# Antibody loop edits against a Haloplanus thioredoxin

W12 is the only tryptophan in the target, a thioredoxin from Haloplanus, and its large aromatic ring sits just ahead of the conserved Cys-Gly-Pro-Cys redox motif. The binder is an antibody Fv. Nothing here has been tested at the bench: all structures and all changes in binding are computed.

Target sequence: MTVRLLDFYADWCGPCDAQEPILEELLADYEGVELTKIDVDQDQDTANEYQVQSLPTVVVENDDGIVDRFVGVTQRPDIEDALQRAGV

Starting design: VH: QVQLVESGGGVVQPGRSLRLSCAASGFTFRLYVMHWVRQAPGKGLEWVALITAFGNRKYYSDSVKGRFTISRDNSKNTLYLQLKSLRPDDTAVYYCVGLNLLEGGGLQNHWGQGTLVTVSS VL: DIQMTQSPSSLSASIGDRVTITCRASRHVDIFLNWYQHKPGRAPKLLIYEASNLEAGVPSRFSGSGSGTDFTFTISSLQPEDFATYYCQQLFSNPVAFGGGTKVDIK

This is the structural model for those sequences.
């Protein structure tokens, strides 16, 4: 079961700057979680596929699909709960 | 107690350089986007620069771009601003500002007391 | 870059008055707008974050509303300690930006 964390951002996005360290510190404690950063200005197809309309957006998914979606700067406990549900 | 303490201000001649420092304590400095904001005498607040938590992105106002450099040392909980090619209109109180979101969605916002830079001949 | 237009630039008011200040962004900033109080010789103080949320320890006479491009800050009943300059700031898009400020003076 591959667990992925998708971080949708843009260079102009001020709140995305706050989200980045939360994700990096969290994932230093987890093996087997794949972090994918998606610049919505350079990869609009992926942003559309995941229906991302606001930034930042964090998606937790596994081989069965999307487990949870977070819009806005999201703190570690909420992301950890989603990772556990995804099979971490 | 959260503290941001700026230092390094002073009186300098036009064309000279200064380095401002901001010592941080009482919060997890490495998780904060850090800013410099200044206020010239009789003027409003002007954003000067920001640096992301890991220092991988830096942004500058047009008024200082190419002359000022923001940096940070997360191991020392210190933010820096290098001011080069100073002009009289750079005269201002310079504030160190930390911005982050609190757990539960609140925005945490910390300001230092400011350090005065005076550029005059 | 996003321009923040704040109005009025100054106002005179009496204790007990309702004071309303507006801030307009040149482009959409969602709810990522803060309001600050600034008194001479002191650091700016955050009053309202994310357009409408009252910072801890700030009196309930202060409030904010709005989203997108149009934002309003209100003091419901002006107190003597409220004579200050007030600033909005957008944090949605880099570079971040302040409004021009509103000086609230005693009438």
């Amino acid at each position: 079961m591959t667990v992925r964390l998708l971080d949708f951002y843009a260079d102009w996005c001020g709140p995305c700057d706050a989200q980045e360290p939360i994700l990096e510190e969290l994932l230093a404690d987890y093996e087997g979680v794949e972090l994918t950063k998606i610049d919505v200005d350079q990869d609009q197809d992926t942003a559309n596929e995941y229906q991302v309309q606001s930034l930042p957006t964090v998606v937790v998914e596994n081989d069965d699909g999307i487990v949870d979606r977070f819009v806005g700067v999201t703190q570690r406990p909420d992301i950890e709960d989603a990772l556990q549900r995804a099979g971490v | 107690q959260v503290q941001l303490v700026e230092s390094g201000g002073g009186v300098v001649q036009p064309g000279r350089s200064l380095r401002l420092s901001c010592a941080a304590s009482g919060f997890t400095f490495r998780l904060y986007v850090m800013h410099w904001v200044r206020q010239a005498p009789g003027k409003g607040l002007e954003w000067v620069a920001l640096i992301t938590a890991f220092g991988n992105r830096k942004y500058y106002s047009d008024s200082v771009k190419g002359r000022f450099t923001i940096s940070r040392d997360n191991s020392k909980n210190t933010l820096y601003l290098q001011l080069k090619s100073l002009r009289p209109d750079d005269t201002a109180v310079y504030y160190c500002v930390g911005l982050n979101l609190l757990e539960g969605g609140g925005l945490q916002n910390h300001w230092g007391q400011g350090t005065l830079v005076t550029v005059s001949s | 870059d996003i321009q923040m237009t704040q109005s009025p630039s100054s106002l005179s008011a009496s204790i007990g008055d309702r004071v309303t200040i507006t801030c307009r962004a040149s482009r959409h900033v969602d709810i990522f707008l803060n309001w600050y109080q600034h008194k001479p010789g002191r650091a700016p103080k955050l009053l309202i974050y994310e357009a409408s949320n009252l910072e801890a320890g700030v009196p309930s006479r202060f409030s904010g509303s709005g989203s997108g491009t149009d934002f309003t800050f209100t003091i419901s009943s002006l107190q003597p300690e409220d004579f200050a300059t007030y600033y909005c700031q957008q944090l949605f898009s880099n570079p971040v930006a302040f409004g021009g400020g509103t000086k609230v003076d005693i009438k």

Numbering is sequential along each chain, and residues without a heavy-chain or light-chain label belong to the target. Each step edits the parent, meaning the best design so far, and is compared with it.

## CDR-H3 and CDR-L3

Step 1 changes heavy-chain N to Q at position 100, in CDR-H3. The starting design cannot be placed on the target with confidence, so the asparagine has no known partner. Predicted binding is unchanged, and the edit is not kept. The glutamine, the same amide on a longer stem, finds no lasting contact.

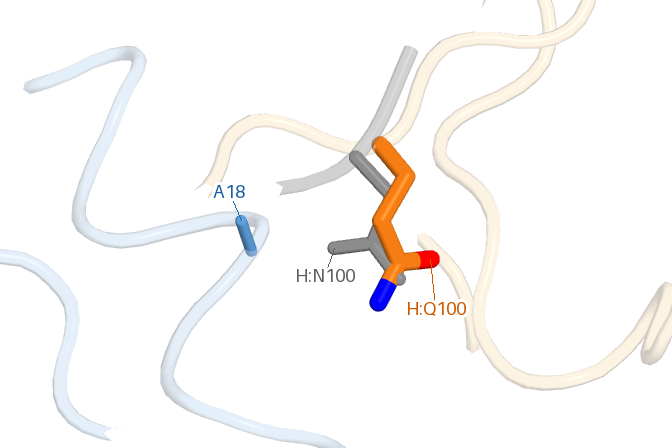
Heavy-chain N to Q at position 100 near A18, with the old side chain in gray, the new one in orange and the target in blue. Each close-up shows one of several predicted models, with close polar atoms joined by dashes; the description keeps to bonds found in a majority of the models.

Step 2 changes light-chain N to I at position 94, in CDR-L3, where the old contacts are likewise unknown. The predicted effect is negative. Isoleucine gives up the amide's ability to form hydrogen bonds, but the placement remains too uncertain for contacts to explain the result.

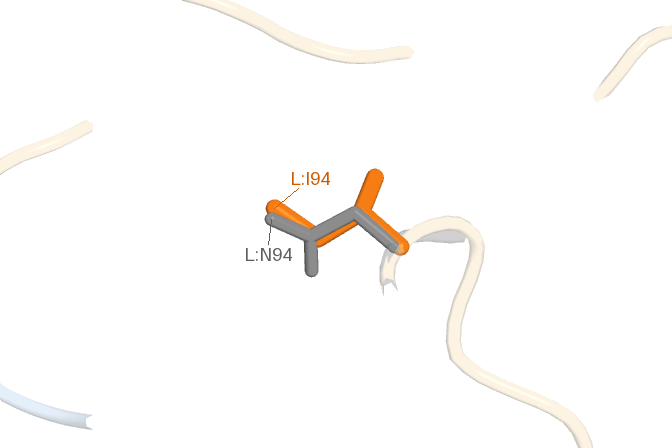
Light-chain N to I at position 94, with the old binder laid onto the new pose.

Step 3 combines heavy-chain N to Q at position 100 with light-chain S to F at position 93, again without a reliable view of the original contacts. Predicted binding is improved, and this design becomes the parent. Light-chain F93 lies against W12, while heavy-chain Q100 stays out of regular contact. Since the glutamine alone made no difference, the likelier contributor is the phenylalanine, whose ring offers the tryptophan a broad nonpolar face.

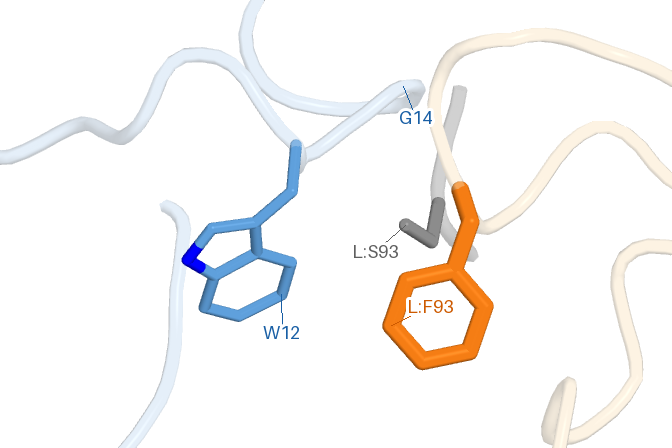
Light-chain S to F at position 93, with W12 and G14.

## The loops facing Q75 and the P21 helix

Step 4 changes heavy-chain G to Y at position 104, a CDR-H3 residue that only grazes Q75. Predicted binding stays level, and the parent is retained. The tyrosine forms a hydrogen bond to Q75 through its backbone, while heavy-chain L31 loses contact with P21. The new bond makes no use of the ring, and the gain and loss may cancel.

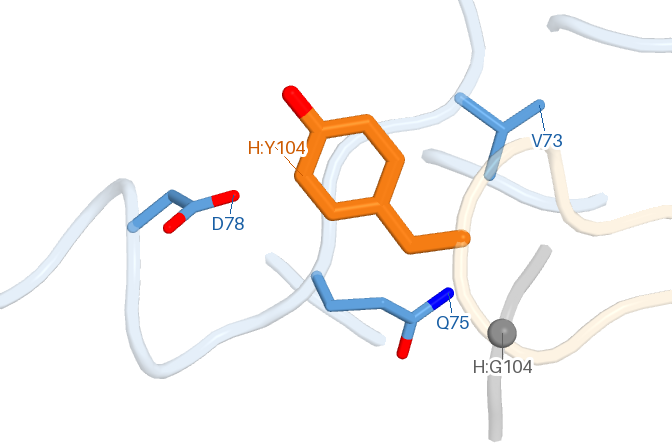
Heavy-chain G to Y at position 104, with V73, Q75 and D78.

Step 5 pairs heavy-chain L to V at position 31, in CDR-H1, with light-chain N to Y at position 94. The leucine rests against P21 and E25. The asparagine hydrogen-bonds to D17 and the D11 backbone, lies against W12, and shares a backbone-to-backbone hydrogen bond with it. Predicted binding is weaker.

The shorter valine no longer holds on to the target. The tyrosine keeps the links to W12 and D17 and adds packing with G14 and D17, but loses the bond to D11. The binder also moves: heavy-chain R57 gains contact with D11 and heavy-chain L101 with P15, while heavy-chain R30, T52 and A53 release E25, D17 and P21, respectively. A looser grip on the helix may explain the result, though neither edit can be singled out.

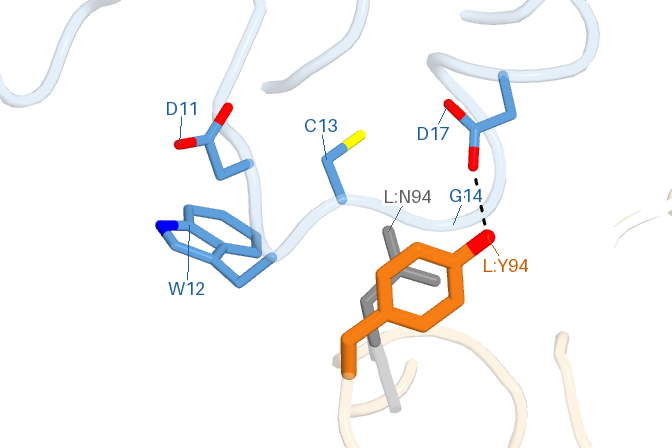
Light-chain N to Y at position 94, with D11, W12, C13, G14 and D17.

Step 6 changes heavy-chain N to T at position 109, a CDR-H3 residue with no consistent target partner. Predicted binding is stronger, and the edit is carried forward. The threonine also stays off the target, but heavy-chain L101 now meets Q75 and heavy-chain L107 meets P15. The branched side chain may favor a loop shape that presents these leucines better.

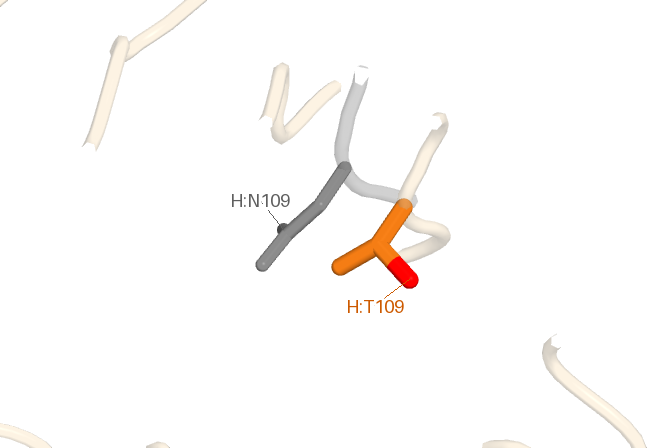
Heavy-chain N to T at position 109.

Step 7 changes heavy-chain L to F at position 101, where the leucine nestles against I22, V73 and Q75. Predicted binding is reduced. The phenylalanine keeps V73 and reaches A18 but gives up I22 and Q75, and heavy-chain L107 comes away from P15. This largely nonpolar patch seems to suit a branched aliphatic chain better than a larger, flat ring.

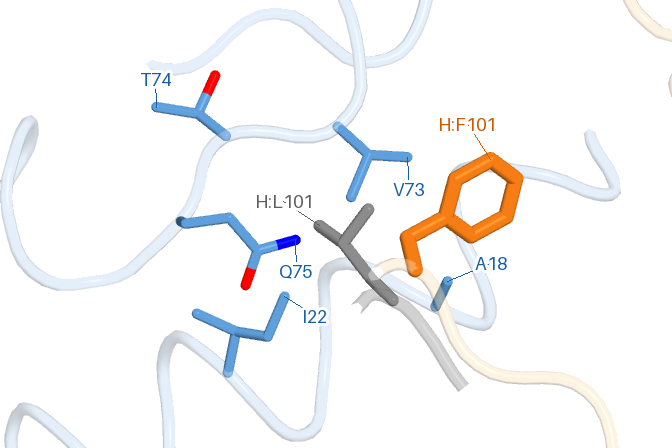
Heavy-chain L to F at position 101, with A18, I22, V73, T74 and Q75.

## The redox motif and the acidic residues around it

Step 8 changes light-chain L to D at position 91, a CDR-L3 residue in marginal contact with G14 and P15. The predicted effect is strongly negative. The aspartate is just as marginal, yet heavy-chain L31 loses P21 and heavy-chain L107 loses P15. A carboxylate is costly to shield from water, and here it may unsettle the surrounding loops while adding negative charge opposite an acidic target.

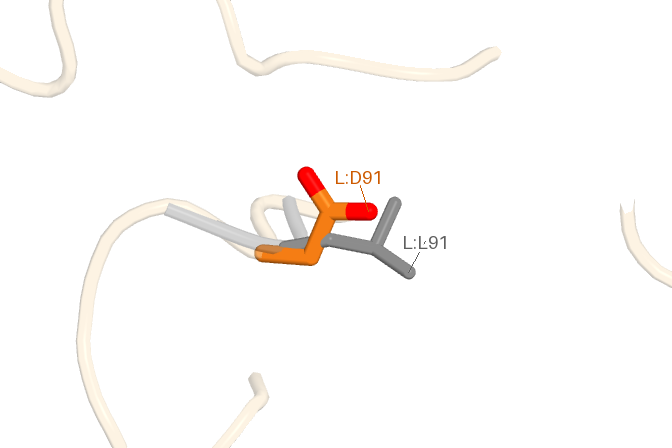
Light-chain L to D at position 91.

Step 9 changes heavy-chain R to T at position 30, where the CDR-H1 arginine forms a salt bridge with E25. Predicted binding is weaker. The threonine merely brushes P21. It has neither the reach nor the charge to pair with the glutamate, which probably accounts for the decline.

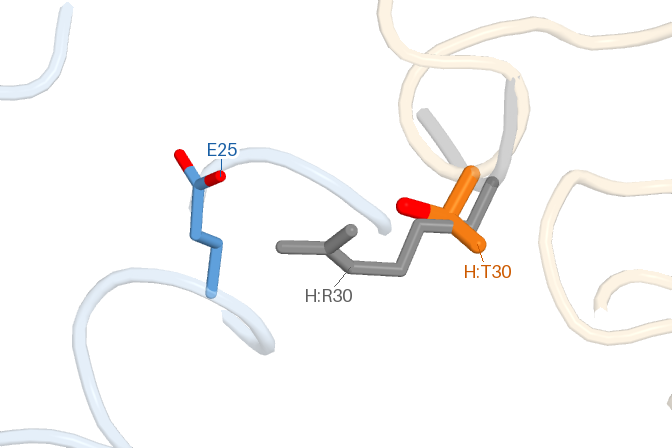
Heavy-chain R to T at position 30, with E25.

Step 10 makes two edits, heavy-chain V to E at position 33 and light-chain N to M at position 94. The CDR-H1 valine sits against D17, and the asparagine has its network with D11, W12 and D17. Predicted binding is sharply reduced. The complex can no longer be modelled with confidence. A glutamate could repel D17, and methionine cannot replace the amide's hydrogen bonds, but the two effects cannot be separated.

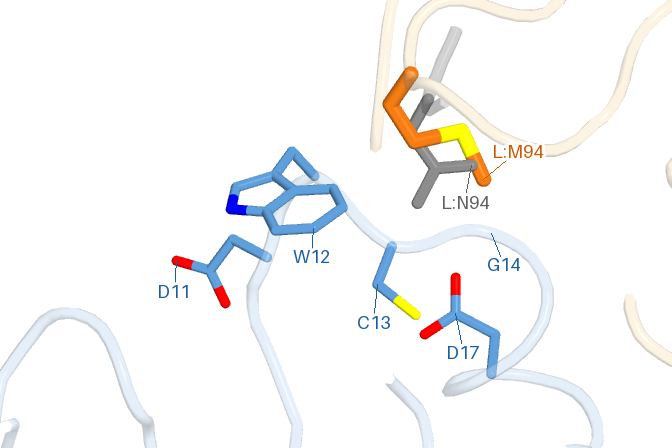
Light-chain N to M at position 94, with D11, W12, C13, G14 and D17.

Step 11 changes heavy-chain Y to R at position 59, where the CDR-H2 tyrosine hydrogen-bonds to the D11 backbone. The predicted effect is neutral, so the parent stands. The arginine settles on no partner despite the nearby aspartates, and heavy-chain F54 loses contact with E20. The tyrosine's bond appears dispensable, and an unpaired positive charge seems to add little.

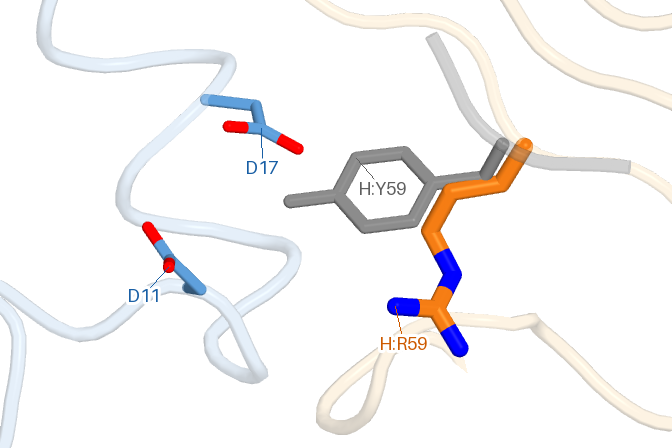
Heavy-chain Y to R at position 59, with D11 and D17.

Step 12 changes light-chain F to L at position 93 and light-chain N to S at position 94. Both original residues lie against W12, and the asparagine also bonds to D11, W12 and D17. Predicted binding is reduced. The leucine still touches W12, but the serine retains only the backbone bond to it. Heavy-chain L101 gains a backbone hydrogen bond to Q75, and heavy-chain L107 reaches V73. The thinner polar network is a plausible cause, although losing the aromatic ring may also matter.

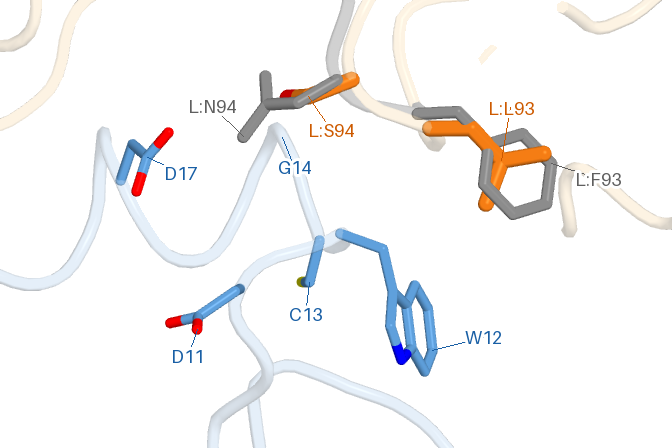
Light-chain F to L at position 93 and N to S at position 94, with D11, W12, C13, G14 and D17.

## CDR-L3 and the margins of the site

Step 13 changes light-chain V to W at position 96, a CDR-L3 residue that makes no regular contact with the target. The predicted effect is positive, and this design is the new parent. The tryptophan does not engage the target either, so the contacts leave the gain unexplained. It may fill space within the antibody and steady the loops.

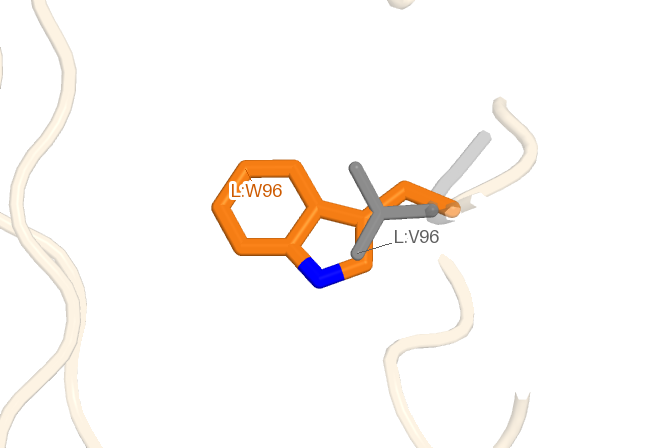
Light-chain V to W at position 96.

Step 14 changes light-chain F to S at position 93, removing the ring that lies against W12 and restoring the starting residue. Predicted binding is weaker. The serine only skims W12 and G14. This single edit isolates the phenylalanine's contribution and supports the inference that covering W12 helps.

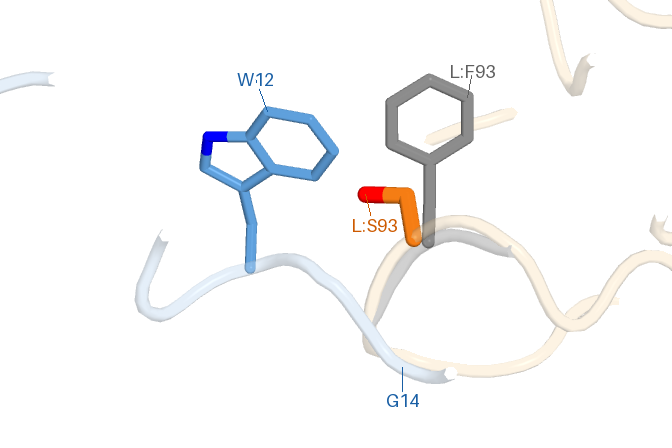
Light-chain F to S at position 93, with W12 and G14.

Step 15 changes heavy-chain E to Q at position 103, a CDR-H3 residue that lightly touches Q75. Predicted binding is unchanged, and the glutamate stays. The glutamine makes the same faint contact, suggesting that charge matters little at this peripheral position.

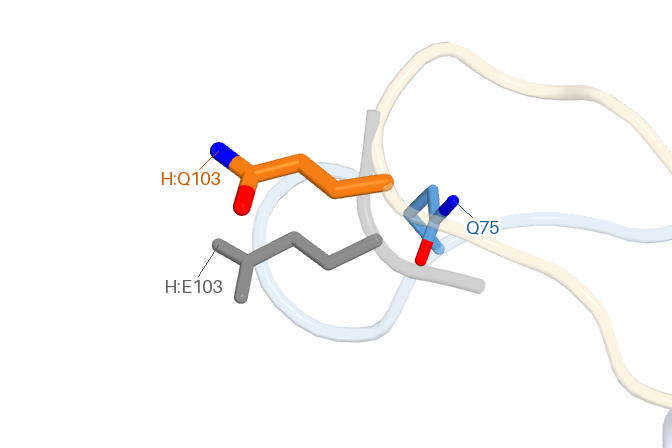
Heavy-chain E to Q at position 103, with Q75.

Step 16 changes heavy-chain G to V at position 105, where the glycine backbone hydrogen-bonds to Q75. Predicted binding is improved, and the valine is kept. It hardly reaches Q75, and the backbone bond passes to heavy-chain G104. Heavy-chain R57 gains a salt bridge with D11 and heavy-chain L99 meets A18, while heavy-chain L101 lets go of Q75. Valine allows fewer backbone conformations than glycine, so it may hold CDR-H3 in a shape that seats the antibody better.

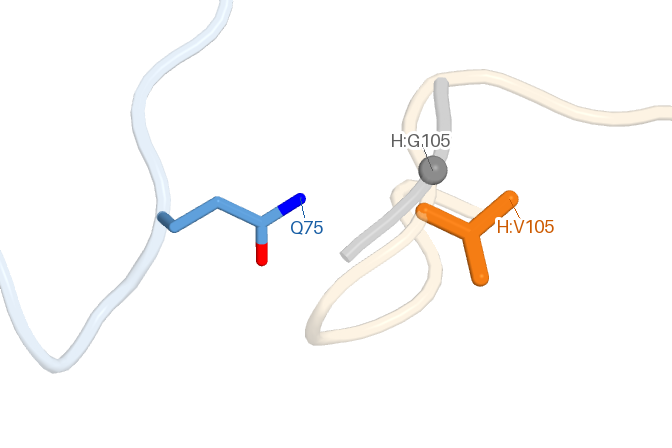
Heavy-chain G to V at position 105, with Q75.

Step 17 changes heavy-chain Y to I at position 59, which in this parent only grazes D11. Predicted binding holds steady, and the edit is not adopted. The isoleucine grazes D11 in the same way. With tyrosine, arginine and isoleucine all tolerated, this position appears to contribute little.

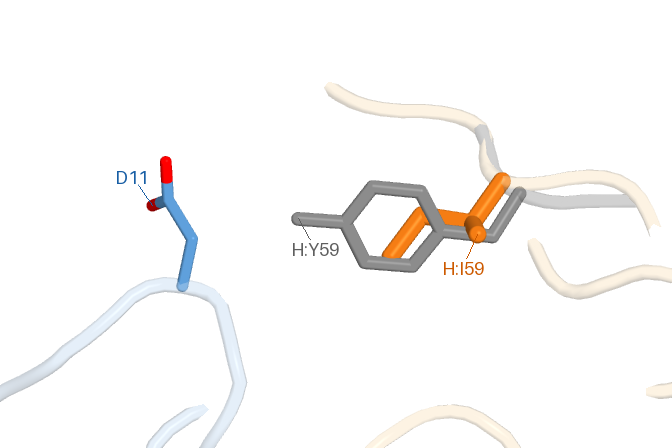
Heavy-chain Y to I at position 59, with D11.

## The interface as a whole

The best design comes from step 16. It carries heavy-chain Q100, V105 and T109 together with light-chain F93 and W96. Its predicted binding is far stronger than that of the starting design, and its interface is modelled with confidence.

Final design: VH: QVQLVESGGGVVQPGRSLRLSCAASGFTFRLYVMHWVRQAPGKGLEWVALITAFGNRKYYSDSVKGRFTISRDNSKNTLYLQLKSLRPDDTAVYYCVGLQLLEGVGLQTHWGQGTLVTVSS VL: DIQMTQSPSSLSASIGDRVTITCRASRHVDIFLNWYQHKPGRAPKLLIYEASNLEAGVPSRFSGSGSGTDFTFTISSLQPEDFATYYCQQLFFNPWAFGGGTKVDIK

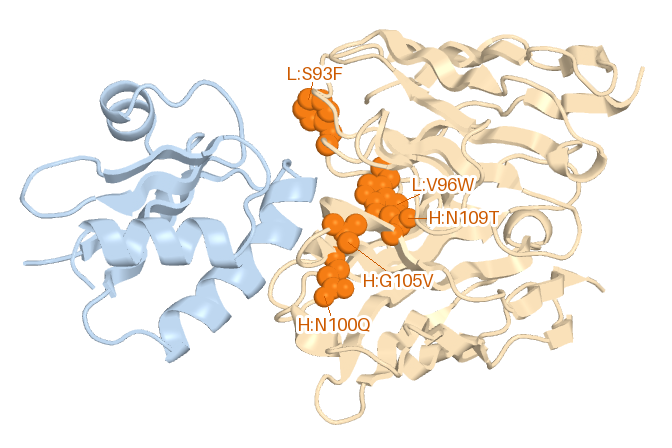
The final complex, with the target in pale blue, the binder in pale orange and side chains that differ from the start as orange spheres.

The predictions favor nonpolar cover over W12 and P15. Light-chain F92 and F93 meet the tryptophan, while light-chain F32 and F92 and heavy-chain L107 meet the proline. Next to them, light-chain N94 supplies an amide suited to D11 and D17. Every design replacing it has weaker predicted binding, though each either includes another edit or lacks a reliable placement.

Along the helix, the model favors paired positive charges around a nonpolar center. Heavy-chain R30 bridges to E25, and heavy-chain R57 to D11 and D17. Heavy-chain L31, A53 and F54 surround P21, heavy-chain V33 lies against D17, and heavy-chain L99 covers A18. The patch at I22 and V73 prefers leucine to phenylalanine at heavy-chain position 101.

Q75 is held by the backbone of heavy-chain L102 and G104, so loop shape probably matters most there. Heavy-chain T109 and V105 and light-chain W96 all improve predicted binding with little or no direct contact. The predictions argue against a small polar residue at light-chain position 93, loss of the heavy-chain R30 salt bridge, and an acid at light-chain position 91 or, less certainly, heavy-chain position 33.